# Fitting a minibinder to a TetR-family regulator

This site asks a binder to handle several kinds of chemistry at once. Greasy and aromatic side chains, which favor burial, lie among arginines and acids, which need water or a polar partner. The target is a TetR-family transcriptional regulator from Lactobacillaceae, and the binder is a 70-residue miniprotein. All structures and binding effects described here are computed, not measured.

Target sequence: MNYGQQENARVKEQIVKGLFTELKTKPFSEIRIASLIKTAGVGRTSYYRNFDSKEEIVDYYLSELVQVRRSSQSIPTWTRSSVADNLEDIFSFFLSQKERFLLLFKSGLSSYVFDYFRNIPKNNPQEGQQHLPNHNPYLLAFFTGALPSVLFEWLKRDSPESPKEMAVMLTKMLPPEIFVDEK

Starting binder: MASIPLDQFSPETKKRIARRFKEFLKANGASVKSEDELFKKVLRKFMKKRYEEDPPEEEVESYAAYFKSQ

At the outset, the binder's N-terminal loop lies along target R44, T45 and Y48. Binder R16 and R20, on helix 1, and R50, on helix 2, gather around target D52. Binder Y51 rests against target Y48, and binder E52, in the following loop, pairs with target R32. Each trial alters the current lead, initially this design.

Trial 1. What A2→M does to predicted binding is weaken it. Binder position 2, in the N-terminal loop, keeps its backbone hydrogen bond to target R44, but the longer side chain finds nothing to pack against. Binder I4 gains contact with target Y48, while binder E52 loses a hydrogen bond to the backbone of target A34. These small shifts do not clearly explain the decline, and the swap is dropped.

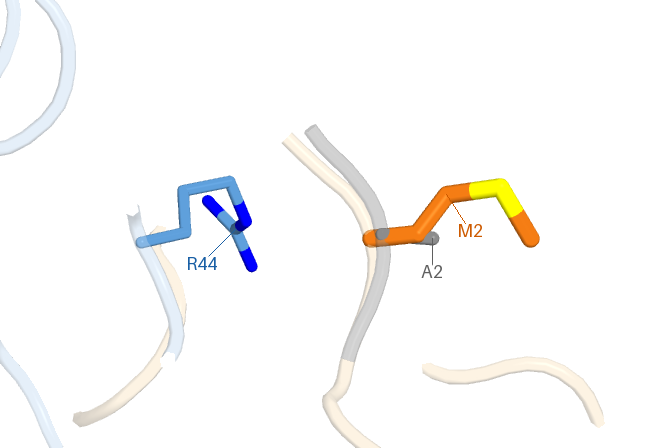
A2→M near target R44, with the old side chain in gray, the new one in orange and the target in blue. The close-ups each come from a single predicted structure, whose polar contacts are dashed; the text goes by what most predictions agree on, which may be fewer bonds.

Trial 2. The predicted effect of R20→D is strongly affinity-reducing. From helix 1, binder R20 packs against target D52 and forms salt bridges with it and target E56. With aspartate there, the binder has no reliable placement. A negative charge facing these acids probably turns attraction into repulsion, and R20 stays.

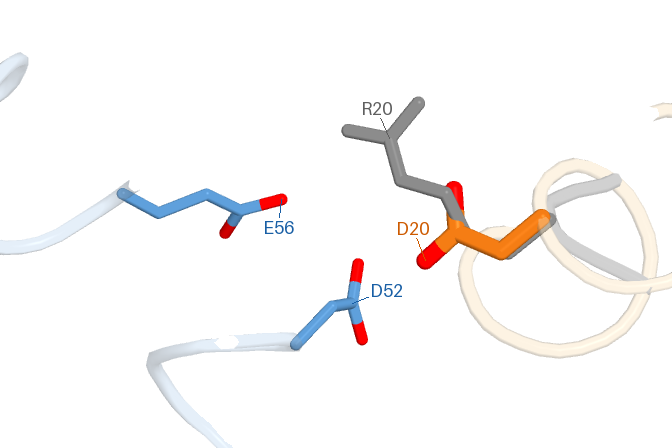
R20→D laid onto the earlier design's pose, with target D52 and E56.

Trial 3. By the model's reckoning, the S3→V variant is a stronger binder than the current lead. Neither serine nor valine at this loop position touches the target consistently, and binder E52 loses its hydrogen bond to the backbone of target A34. The contacts therefore leave the gain unexplained, though a branched valine may restrict the loop's shape. This variant becomes the current lead.

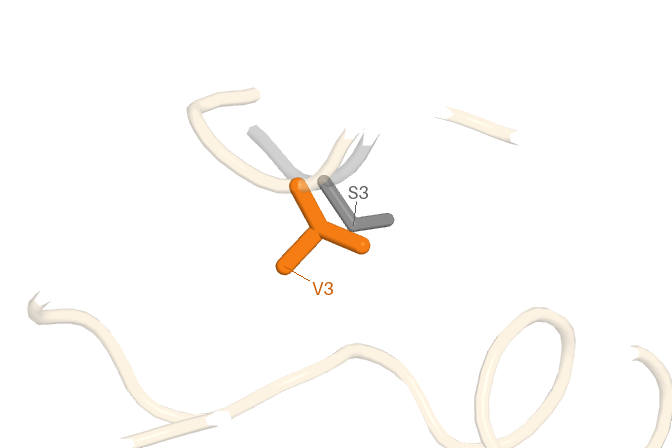
S3→V, with no target residue close enough to draw.

Trial 4. What R50→Y does to modelled binding is weaken it. At this helix 2 position, either residue packs against target Y48 and D52 and makes a backbone hydrogen bond with Y48. However, arginine's salt bridge to D52 becomes a neutral hydrogen bond, which plausibly holds less well in this setting. The current lead keeps arginine.

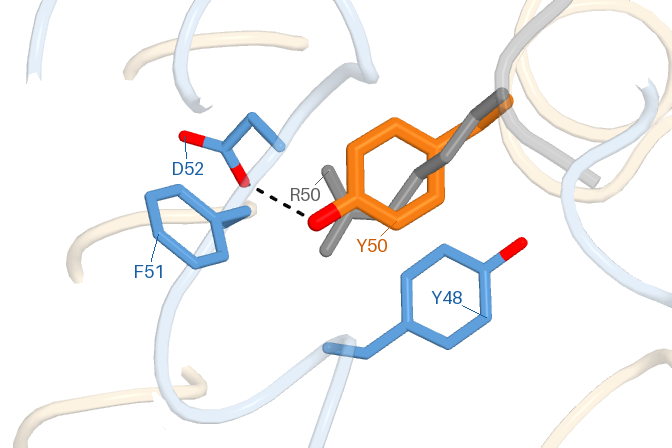
R50→Y beside target Y48, F51 and D52.

Trial 5. The prediction for Y51→E is a large loss of affinity. Binder Y51, on helix 2, packs against target Y48, and the glutamate variant yields no trustworthy pose. The likely reason is that a flexible, charged side chain cannot replace a broad ring against an aromatic partner. Tyrosine stays.

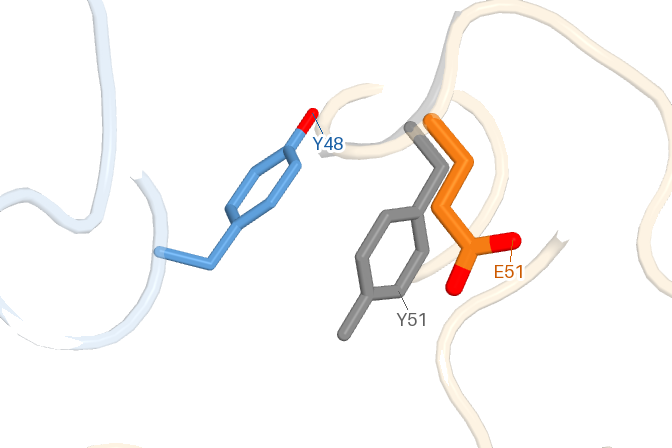
Y51→E laid onto the earlier design's pose, with target Y48.

Trial 6. As modelled, the R16→K + E52→A variant is a far weaker binder than the current lead. Binder R16 bridges to target D52 and hydrogen-bonds to the backbone of target Y48 and R49. Binder E52 pairs with target R32, packs against R32 and I33, and bonds to the I33 backbone. The variant cannot be placed with confidence. Lysine offers fewer hydrogen-bond donors and alanine removes the charge, but this trial cannot apportion the blame. Neither swap is kept.

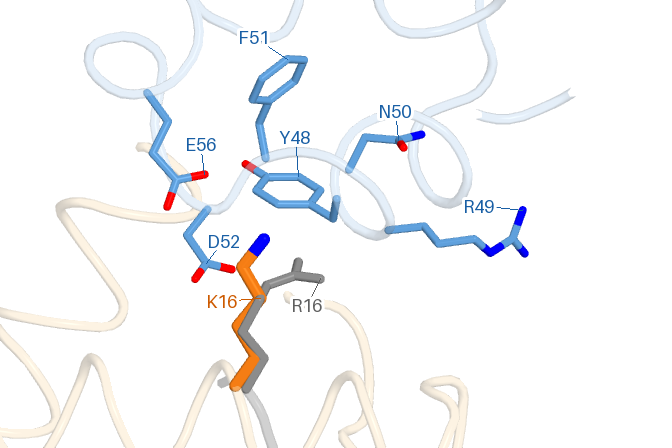
R16→K with target Y48, R49, N50, F51, D52 and E56.

Trial 7. What R20→A does to predicted binding is weaken it sharply. Alanine still touches target D52, but the salt bridges to D52 and E56 disappear. Binder R16 and R50 stop packing against D52, and binder Q8 loses its hydrogen bond to target T45. New contacts, including binder M1 against target I33 and Y48, do not compensate. Since alanine adds no negative charge, losing arginine appears costly in itself, and the swap is discarded.

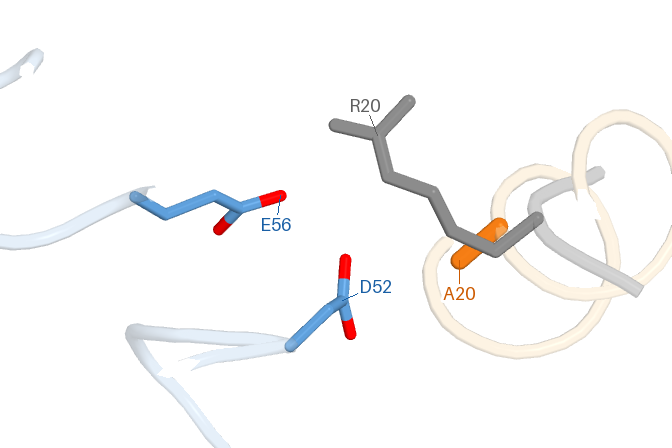
R20→A facing target D52 and E56.

Trial 8. The computed effect of A2→V is roughly affinity-neutral. Valine keeps the backbone hydrogen bond to target R44 and adds no contact. That bond needs no particular side chain, which may be why a modest enlargement matters so little. The current lead is unchanged.

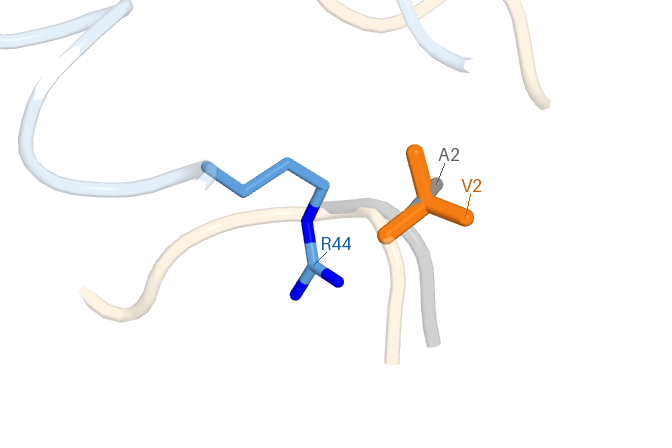
A2→V near target R44.

Trial 9. By the model's reckoning, the R20→N variant is a weaker binder than the current lead. Asparagine packs against target D52 and hydrogen-bonds to it, but both salt bridges are gone, and binder R16 no longer packs against D52. The decline is milder than with alanine or aspartate, suggesting that a neutral donor recovers part of arginine's contribution. R20 remains.

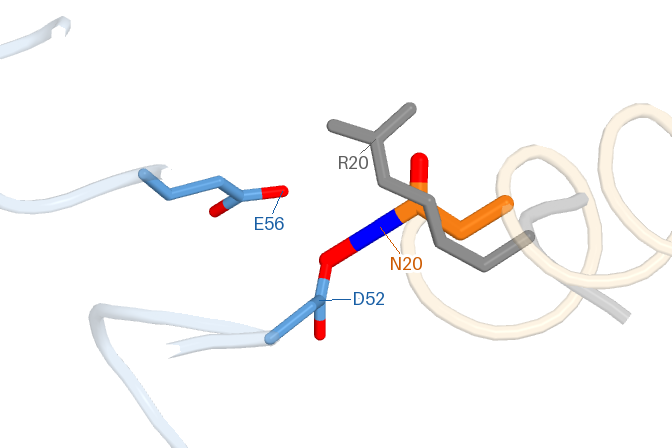
R20→N facing target D52 and E56.

Trial 10. What R50→F does to computed binding is weaken it greatly. Arginine's contacts with target Y48 and D52 give way to a complex with no dependable pose. Phenylalanine lacks the hydroxyl of the tyrosine in trial 4, so the larger loss suggests that target D52 needs a polar partner here. The swap is set aside.

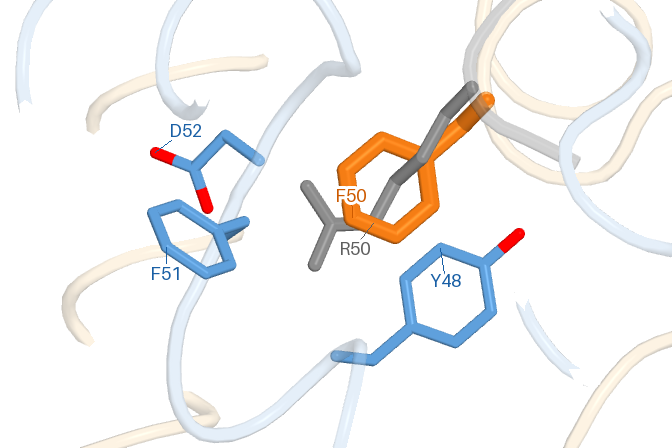
R50→F beside target Y48, F51 and D52.

Trial 11. The forecast for R16→N + Y51→F is a steep fall in affinity. No convincing pose emerges. Asparagine lacks the charge and reach that binder R16 uses at target D52 and the nearby backbone. Phenylalanine preserves the ring that binder Y51 sets against target Y48, but loses the hydroxyl. The first swap is chemically more drastic, yet neither is tested alone, and both are dropped.

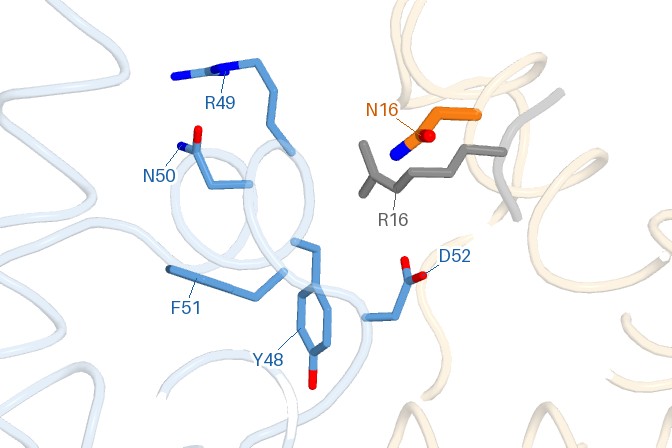
R16→N with target Y48, R49, N50, F51 and D52.

Trial 12. In the model, the A2→F variant is a weaker binder than the current lead. The backbone hydrogen bond to target R44 persists, but the ring gains no packing, and binder R16 stops packing against target D52. A bulky, rigid side chain may fit this loop position poorly. Alanine stays.

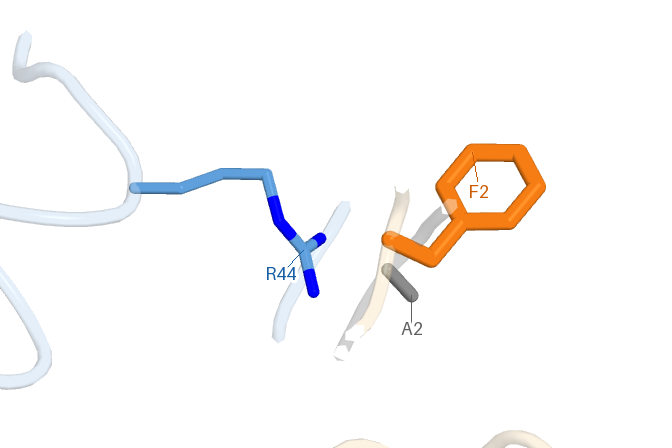
A2→F near target R44.

Trial 13. What E52→A does to predicted binding is weaken it severely. Alanine cannot supply glutamate's salt bridge to target R32 or its side-chain hydrogen bonding near target I33, and the pose becomes uncertain. This swap alone could account for trial 6, so the effect of R16→K remains unknown. Binder E52 is retained.

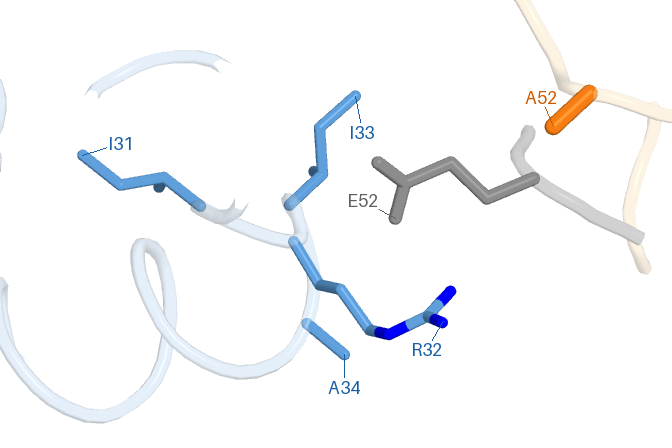
E52→A with target I31, R32, I33 and A34.

Trial 14. The modelled effect of A2→M is affinity-enhancing. Methionine keeps the backbone bond to target R44 and now packs against target I33, A34, I37, R44 and Y48, a largely nonpolar patch suited to a flexible, greasy side chain. Binder M1 and V3 gain backbone hydrogen bonds to R44, although binder R50 loses its packing against target D52. The only sequence difference from trial 1 is binder V3, which may position the loop so that methionine can reach the patch. This variant becomes the current lead.

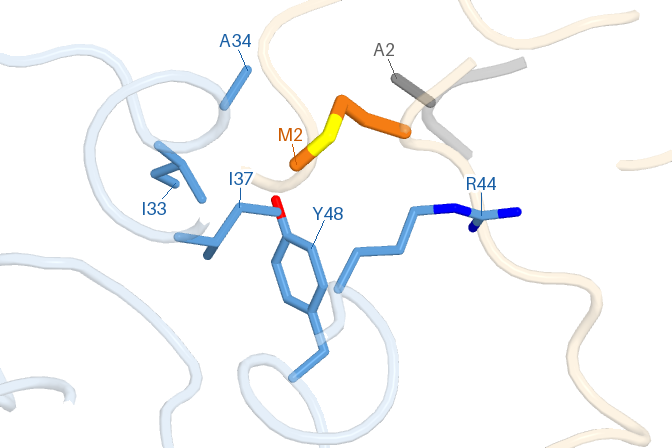
A2→M with target I33, A34, I37, R44 and Y48.

Trial 15. By the model's reckoning, the I4→V + R50→Y variant is a stronger binder than the current lead. In the loop, the smaller valine still packs against target R44 and T45 but gives up contact with Y48. Binder Y50 preserves the contacts with target Y48, trades the D52 salt bridge for a hydrogen bond, and restores packing against D52. Binder M2 loses its backbone bond to R44. Tyrosine fared worse in trial 4, so its value may depend on M2 or V4, or valine may supply the gain. Both swaps are kept, and neither can be credited alone.

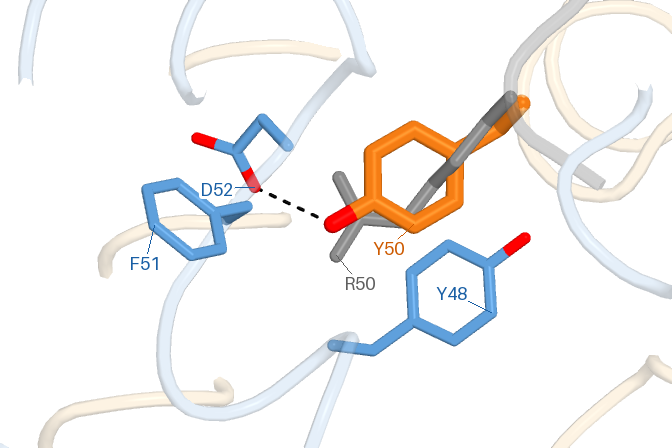
R50→Y next to target Y48, F51 and D52.

The best design overall carries A2→M + S3→V + I4→V + R50→Y. It is predicted to bind far better than the starting design, with a confidently modelled interface.

Final binder: MMVVPLDQFSPETKKRIARRFKEFLKANGASVKSEDELFKKVLRKFMKKYYEEDPPEEEVESYAAYFKSQ

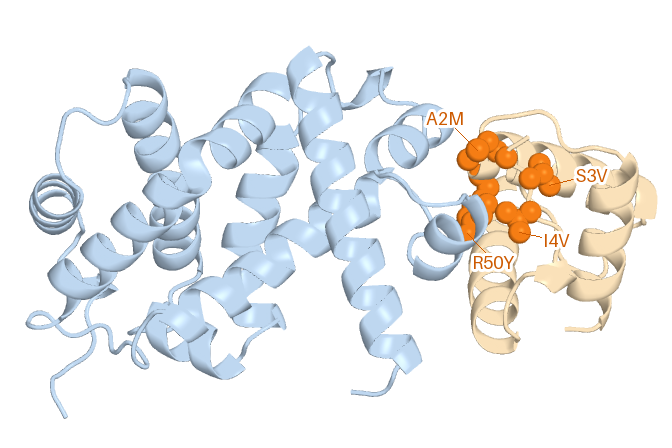
The final complex, with the target in pale blue, the binder in pale orange and the side chains that differ from the start as orange spheres.

For this target, the predictions favor charged anchors alongside well-fitted nonpolar packing. The clearest anchors are arginine at binder position 20, facing target D52 and E56, and glutamate at binder position 52, facing target R32. Binder R16 also engages D52 and looks worth keeping, though it is never changed alone. Binder position 50 favors a side chain that can both pack and donate a hydrogen bond to D52, either arginine or, in the final context, tyrosine.

Around target Y48, the predictions favor an aromatic residue at binder position 51 and methionine at position 2, the latter with valine at position 3. The loop backbone bonds to target R44, while binder V4, Q8 and F9 meet target T45, although Q8 and F9 go untested. They disfavor acids at binder positions 20 and 51, shortening the anchors at 20 and 52, and phenylalanine at 2 or 50.